# Fitting a minibinder to a putative restriction endonuclease domain

This site posed a mixed chemical problem: a binder had to satisfy the backbone of an exposed strand, cover aromatic and aliphatic side chains beside it, and accommodate a helix rich in positive charge. The target was a bacterial putative restriction endonuclease domain-containing protein, and the binder was 82 residues long.

Target sequence: MRPDWVCEVLSPSTARNHRVKKMRVYQRCGVPHYWIVDPEDQTLTVHRWTSEGYLLVLAAERGERVRAEPFGEVELEMDALFGDEAT

Starting binder: MKKELEELLKEIKEDDDDEIIIGRYTKEGKDTLKNIVKKKLKKTKNPLERIALKLLLQIFEGLDKLPDPEFFYFVVVINSPQ

The predicted pose of the binder on its target:
């Protein structure tokens, strides 16, 4: 059974070749929607599967409210994800 | 397709201590799923897991506002902080 949506939450120590390797696995399995959440950069990147590779369809960062496939009717609050500001 | 998840999980875990959250959002199970996520969010000390759980909760709460949300099968991979 193939997932409909995969989201990867990065750590500061994630090696780039591990991320490429995982993206290739998701591509080969045909996962339709693939998200990367980067807490260090405080970004979200949203990818759509195509037969030629993942297409980047959205990039968002802290301070934004976004709607991202496959959950286009849901408004995401980026501040709430990365939310705990230094005080 | 029937082995694709097992192959995907095997390759994800091969060289990593990543945490993996697997679930299915369904009309019948959505309340139980949300309660599980909320409980984990209260207990977790892993800041990366906290982000993953906050994201899931935003998605599930947003989908609850729809009259007939579609079910979906999801995987969240939380990279090891190594």
């Amino acid at each position: 059974m193939r997932p409909d949506w995969v989201c990867e939450v990065l750590s500061p120590s994630t090696a780039r070749n591990h991320r490429v390797k995982k993206m290739r696995v998701y591509q080969r399995c045909g996962v339709p929607h693939y998200w990367i959440v980067d807490p260090e950069d405080q970004t979200l990147t949203v990818h759509r599967w195509t037969s030629e590779g993942y297409l980047l369809v959205l990039a968002a960062e802290r301070g934004e409210r976004v709607r991202a496939e496959p959950f286009g009717e849901v408004e995401l609050e980026m501040d709430a994800l990365f939310g705990d500001e230094a005080t | 397709m029937k082995k694709e998840l097992e192959e995907l999980l095997k390759e994800i875990k091969e060289d990593d201590d990543d945490e993996i959250i697997i679930g299915r959002y369904t009309k019948e199970g959505k309340d139980t799923l949300k309660n599980i996520v909320k409980k984990k969010l209260k207990k977790t000390k892993n800041p990366l897991e906290r982000i993953a759980l906050k994201l899931l909760l935003q998605i599930f709460e947003g989908l609850d506002k729809l009259p007939d949300p579609e079910f979906f099968y999801f995987v969240v991979v939380i990279n090891s902080p190594q």

All structures and changes in binding were predicted by computer, and none was measured. Each candidate made two swaps in the incumbent, the best binder so far. Swapped residues always belong to the binder.

## The first helix and the polar rim

The first candidate combined Asp16Tyr and Leu56Phe. Asp16 had grazed target His18 and Lys22, while Leu56 lay against target Trp5. If tested, the pair was predicted to come out level with the incumbent. Tyr16 packed against target Asn17 and His18, hydrogen-bonding to the latter, and Phe56 stayed on Trp5. Binder Glu11 lost its salt bridge to target Arg28, so gains and losses may have cancelled.

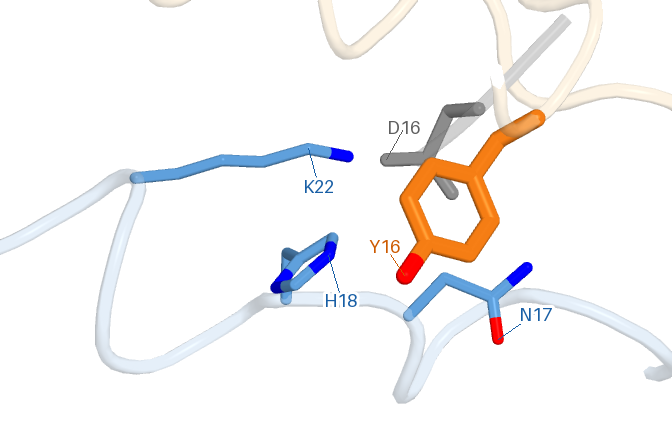
Asp16Tyr is shown near target Asn17, His18 and Lys22, with the old side chain gray, the new one orange and target residues blue. Only one of the repeated predictions is pictured each time, with dashes for its possible hydrogen bonds; the description keeps to bonds found in a majority of the models.

Asp16Tyr appeared again with Asn79Tyr. Asn79, in a loop, had made a backbone hydrogen bond with target Val9, packed against Leu10 and Ser11, and hydrogen-bonded to Thr14 and Lys22. The forecast: no change in binding. Tyr16 rested on target His18, while Tyr79 kept the backbone bond and hydrogen-bonded to target Glu8, apparently trading one polar arrangement for another.

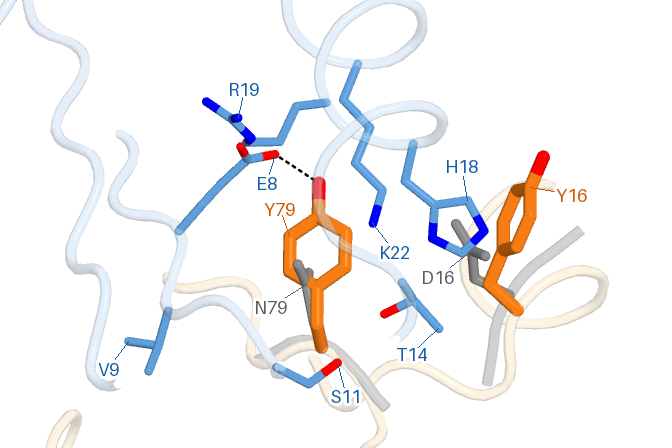
Asn79Tyr and Asp16Tyr are shown with target Glu8, Val9, His18 and Lys22.

Asp16Gly and Ala52Gly removed two side chains at the margins of the interface, Ala52 having only brushed target Val9. Compared with the incumbent, this binder showed no change in predicted affinity. Gly16 made no lasting contact, and Gly52 remained close to Val9. With both tyrosine and glycine tolerated, position 16 seemed to contribute little.

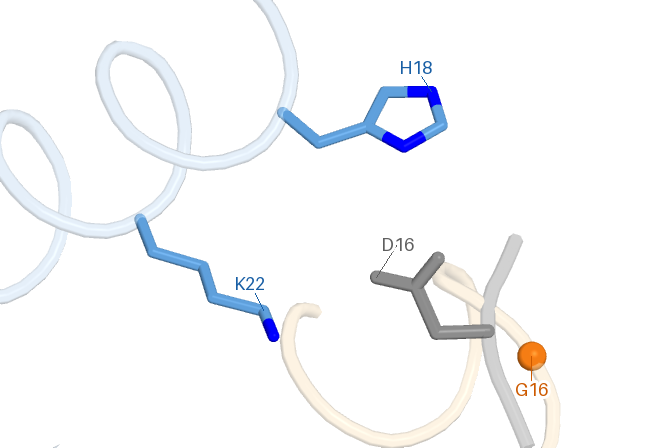
Asp16Gly is shown beside target His18 and Lys22.

Next came Glu11Leu and Leu66Arg. Glu11 had touched target Val25 and formed the salt bridge to Arg28, and Leu66 had leaned on target Glu73. The swaps seemed to leave modelled affinity intact. Leu11 kept only the Val25 contact, while Arg66 paired with Glu73. One salt bridge may have replaced the other, or neither was worth much, as is common where water competes for charges.

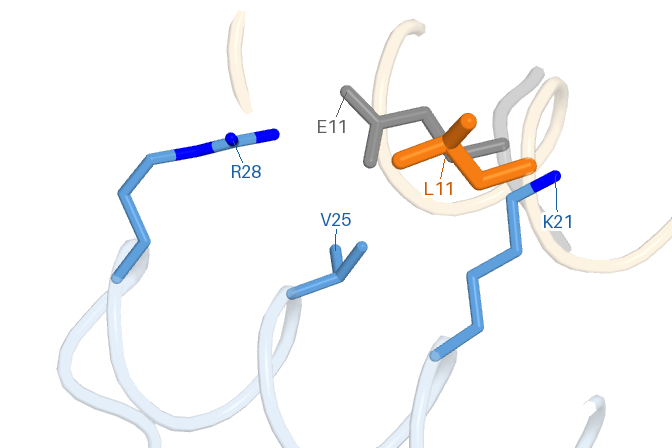
Glu11Leu is shown with target Lys21, Val25 and Arg28.

Glu4Tyr and Gln82Arg altered opposite ends of the binder, where Glu4 had skimmed target Met1 and Cys29, and Gln82 target Ser13. This candidate was expected to tie with the incumbent. Tyr4 hardly reached Cys29, and Arg82 made a backbone hydrogen bond to Ser13. Target Arg28 switched partners from binder Glu11 to Glu7, suggesting that neighbouring acids could stand in for each other.

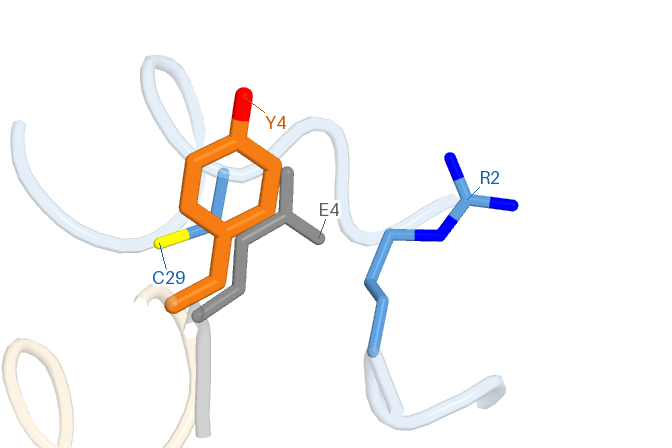
Glu4Tyr is shown near target Arg2 and Cys29.

## The third helix and the pairing strand

Glu11Met was joined by Leu63Glu. Glu11 had contacted target Val25 and Arg28, while Leu63, on the third helix, covered target Phe71 and Val74. The prediction: a worse binder. Met11 kept the Val25 contact, but Glu63 lost Phe71 and brought its negative charge close to target Glu73. Since a nonpolar residue at 11 had already been tolerated, repulsion and lost packing at 63 were the likelier causes.

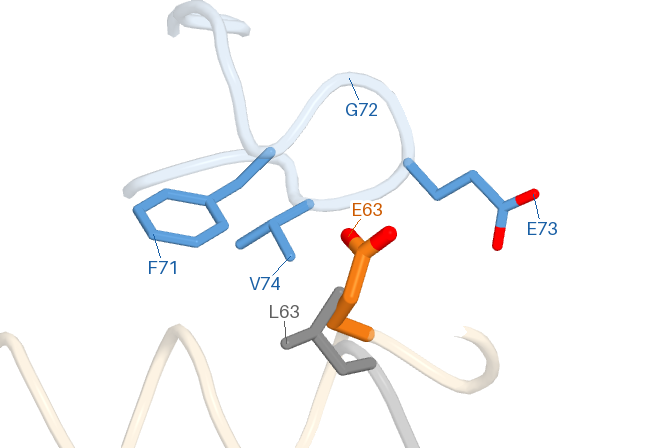
Leu63Glu is shown with target Phe71, Glu73 and Val74.

Ile51Leu and Pro81Leu followed. Ile51 had rested on target Pro39, and Pro81 had been at the fringe of target Ser11 and Ser13. Relative to the incumbent, computed affinity was about the same. Leu51 spread onto target Val9, Val37 and Phe82 while keeping Pro39, and Leu81 made a backbone hydrogen bond to Ser13. Why the extra contacts brought no gain was unclear.

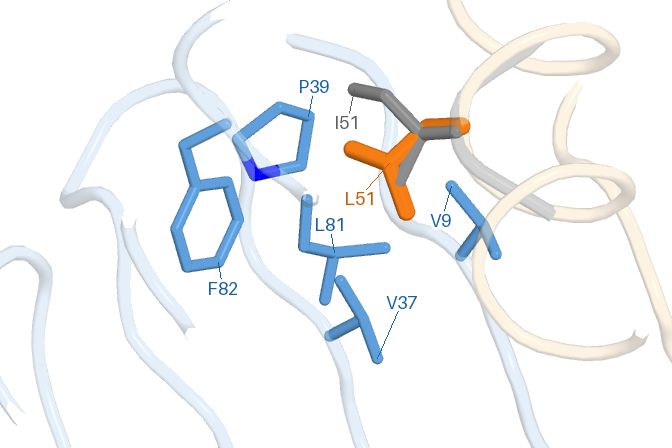
Ile51Leu is shown among target Val9, Val37, Pro39 and Phe82.

Tyr73Glu came with Gln82Lys. Tyr73 belonged to the binder strand that paired with the target's, bonding through its backbone to target Asp4 and Trp5 and packing on Met1 and Pro3; Gln82 lay near target Ser13. The pair appeared to preserve predicted affinity. Glu73 lost Pro3 but retained the backbone bonds, and Lys82 touched target Ser13 and Thr14. The strand pairing probably mattered more than the aromatic ring.

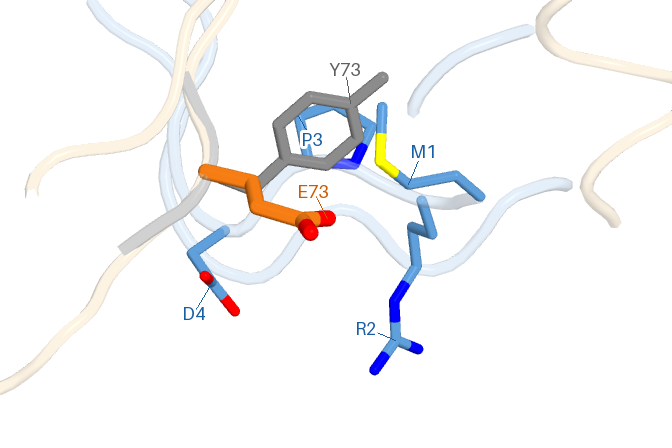
Tyr73Glu is shown alongside target Met1, Arg2, Pro3 and Asp4.

Asp18Ile and Asn79His both changed partners of target Lys22, which had a salt bridge with Asp18 and a hydrogen bond with Asn79. In a test, they would be expected to match the incumbent. Ile18 had no steady partner, whereas His79 held the backbone bond to target Val9, packed on Lys22 and hydrogen-bonded to Glu8. The salt bridge was apparently dispensable or compensated.

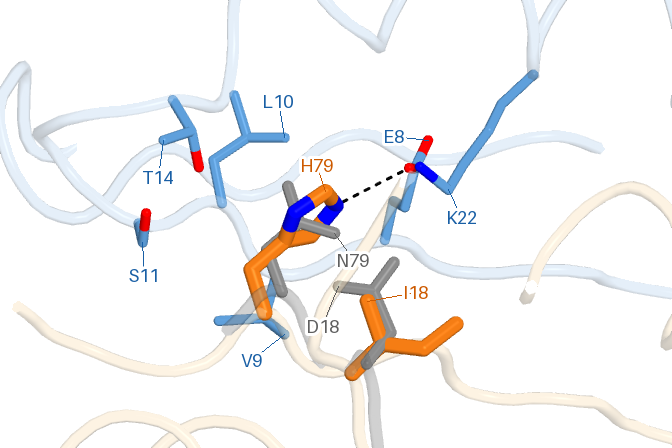
Asn79His and Asp18Ile are shown with target Glu8, Val9, Thr14 and Lys22.

Lys2Ser and Tyr73Arg both sat by the target's amino terminus. Lys2 had scarcely met target Met1, while Tyr73 covered Met1 and Pro3. The modelled result: a better binder, which became the incumbent. Ser2 packed against Met1 and hydrogen-bonded to its backbone. Arg73 kept the strand pairing and added a hydrogen bond to the backbone of target Arg2, which glutamate had not made. Securing this end of the target plausibly helped, though neither swap could be credited alone.

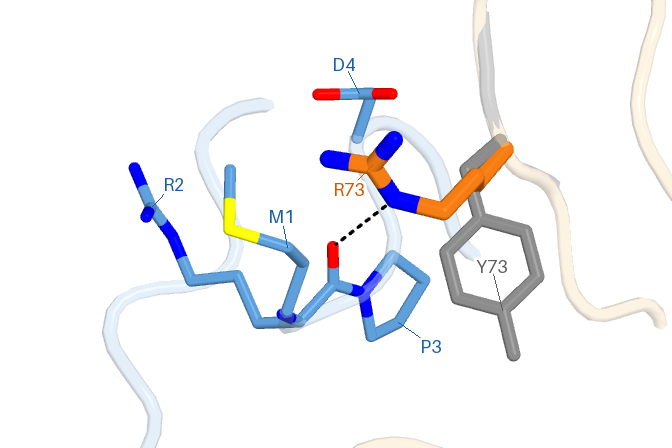
Tyr73Arg is shown alongside target Met1, Arg2, Pro3 and Asp4.

## Hydrophobic contacts and flanking loops

Leu8Phe and Leu63Phe enlarged two side chains. In the new incumbent, Leu8 nestled among target Pro3, Val25, Tyr26 and Cys29, and Leu63 still covered Phe71 and Val74. Against that design, the candidate showed a predicted loss of affinity. Both phenylalanines kept the same partners, so the contacts did not explain it. A rigid ring may have fitted poorly at either position.

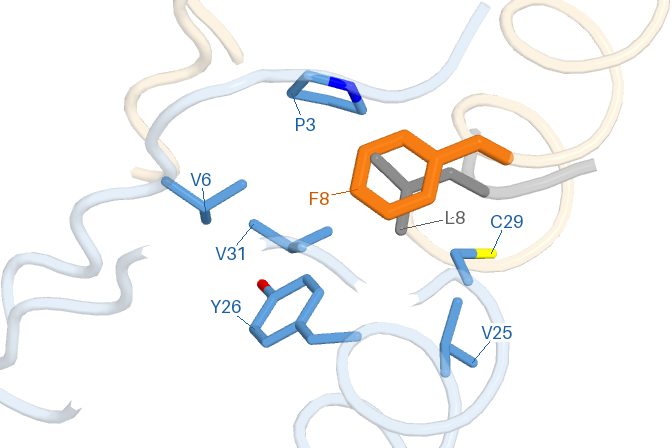
Leu8Phe is shown among target Pro3, Val25, Tyr26 and Cys29.

Leu63Gln was paired with Phe74Ile, replacing the leucine on target Phe71 and Val74 and a strand residue on target Trp5. Together they seemed to diminish computed affinity. Ile74 still touched Trp5, but Gln63 had no stable contact, and binder Ile59 lost target Trp35. Charged, aromatic and neutral polar replacements at 63 had now all accompanied setbacks. That suggested a need for leucine's size and hydrophobicity, although each had come with a second swap.

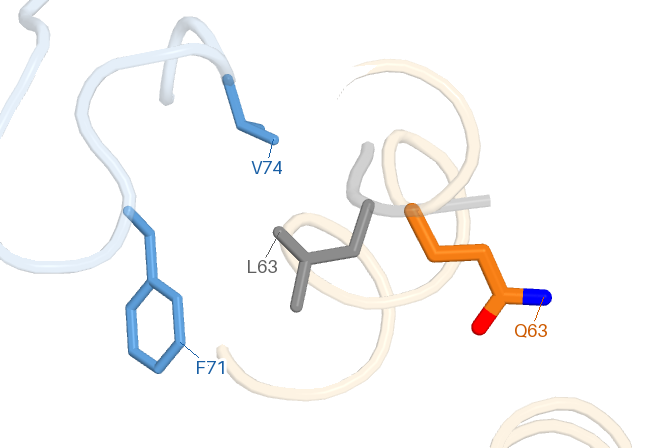
Leu63Gln is shown beside target Phe71 and Val74.

Leu66Asn and Pro81His changed loop residues, one lying on target Glu73 and the other just reaching target Ser11 and Ser13. Tested side by side, candidate and incumbent were predicted to finish level. Asn66 stayed against Glu73, and His81 merely grazed target Pro12. Both positions had now accepted quite different side chains, probably because they were peripheral.

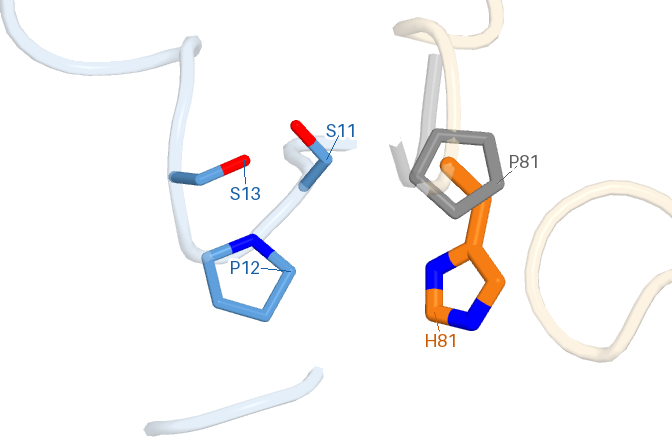
Pro81His is shown near target Ser11, Pro12 and Ser13.

Asp15Asn accompanied Gln58Met. Asp15 had lightly touched target His18, while Gln58 packed on target Leu76 and hydrogen-bonded to the backbone of Glu77. The computed verdict: unchanged binding. Asn15 remained marginal, and Met58 gave up the hydrogen bond while packing against target Leu76, Glu77 and Leu81. The added nonpolar contact may have offset the lost bond.

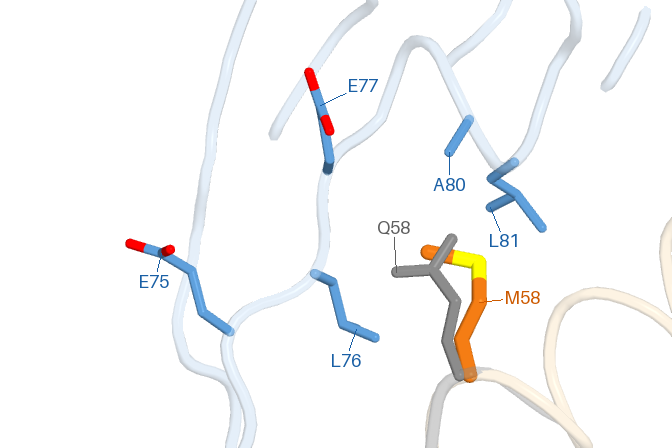
Gln58Met is shown with target Leu76, Glu77 and Leu81.

Leu8Met and Phe72Ile replaced the leucine beside target Val25 and Tyr26 and a strand residue touching target Asp4 and Phe71. This binder showed much the same predicted affinity as the incumbent. Met8 retained all of leucine's partners, and Ile72 kept only Phe71. Flexible methionine apparently fitted position 8, while the earlier phenylalanine there could not be judged apart from Leu63Phe.

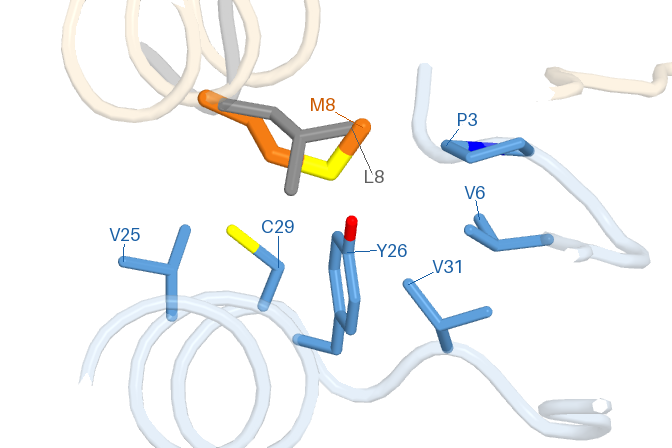
Leu8Met is shown among target Pro3, Val25, Tyr26 and Cys29.

## Around target Lys22 and Val9

Ile12Glu and Arg24Glu introduced two acids. Ile12, on the first helix, had packed against target Tyr26, while Arg24, on the first strand, had no regular contact. The swaps seemed to enhance predicted affinity, and both were carried into a new incumbent. Glu12 formed a salt bridge with target Lys22 and a hydrogen bond to His18, so an acid plausibly suited this basic surface. Glu24 still made no steady contact, but an indirect effect on charge or folding could not be excluded.

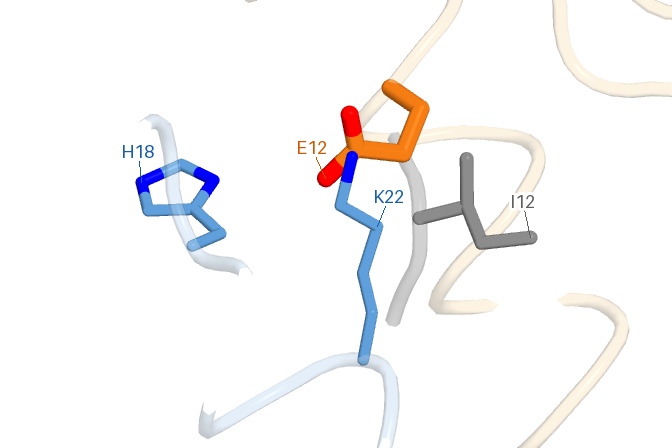
Ile12Glu is shown with target His18 and Lys22, the old binder laid onto the new pose.

Leu48Asn was combined with Asn79His. Leu48 had covered target Val9, Ser11 and Pro39; Asn79 now bonded to Val9 through its backbone and packed on Leu10 and Ser11. If tested, this candidate was expected to fall behind the incumbent. Asn48 hydrogen-bonded to the backbone of target Leu10 but lost Ser11 and Pro39, while His79 kept its predecessor's contacts and hydrogen-bonded to target Lys22. Because His79 had been tolerated earlier, albeit in another background, lost hydrophobic packing at 48 was the stronger suspect.

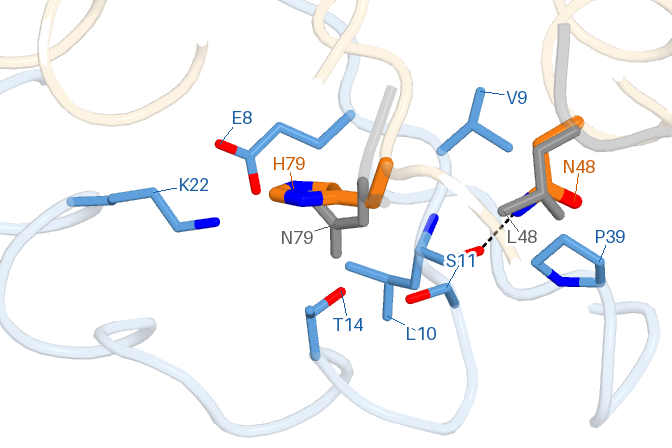
Asn79His and Leu48Asn are shown with target Val9, Leu10, Ser11, Lys22 and Pro39.

Val75Ile came with Asn79Glu. Val75 had packed on target Pro3 and paired with the backbone of Trp5 and Cys7, and Asn79 continued that pairing at Val9. The outcome in the model: no change in binding. Ile75 preserved valine's contacts. Glu79 gained salt bridges to target Arg19 and Lys22 but also approached target Glu8, whose like charge may have cancelled the benefit.

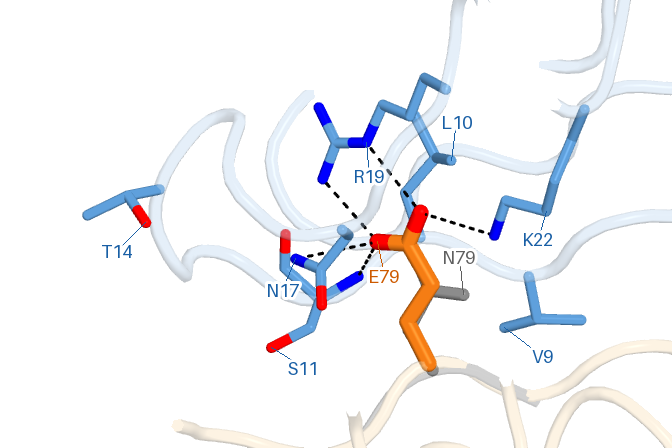
Asn79Glu is shown with target Val9, Asn17, Arg19 and Lys22.

## What this target wants from a binder

The best design carried Lys2Ser, Ile12Glu, Arg24Glu and Tyr73Arg. It was predicted to bind better than the starting design, with a confidently modelled interface.

Final binder: MSKELEELLKEEKEDDDDEIIIGEYTKEGKDTLKNIVKKKLKKTKNPLERIALKLLLQIFEGLDKLPDPEFFRFVVVINSPQ

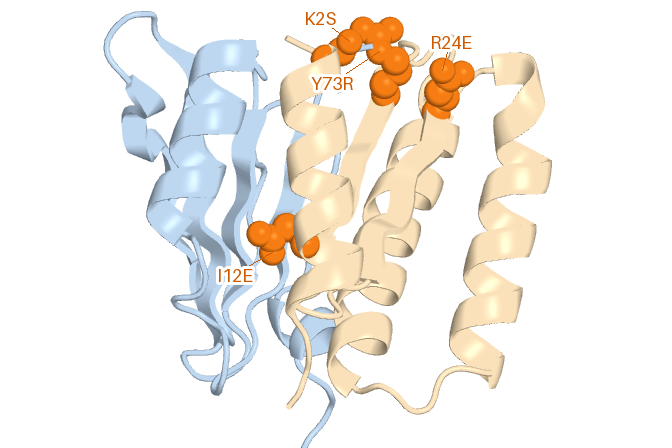
The whole final complex is shown with the target pale blue, the binder pale orange and side chains that differ from the start as orange spheres.

The predictions favored a binder that paired its backbone, at positions 73, 75, 77 and 79, with the target strand from Asp4 to Val9. Beside it, aliphatic side chains covered the hydrophobic surface: binder Leu48 lay on target Val9 and Pro39, Leu55 and Ile59 on Trp5 and Trp35, and Leu63 on Phe71 and Val74. Positions 55 and 59 were never varied, so their importance was inferred from structure alone. Leucine or methionine at 8 suited target Val25 and Tyr26.

At the rim, the predictions favored Ser2 with Arg73, both bonding to the target's amino-terminal backbone, and Glu12 facing target His18 and Lys22, accompanied by Glu24. Binder positions 16, 66, 81 and 82 accepted varied side chains without evident gain. The changes to avoid, on this paired and computed evidence, were a polar residue at 48 and any of the tested replacements for Leu63, including an acid beside target Glu73.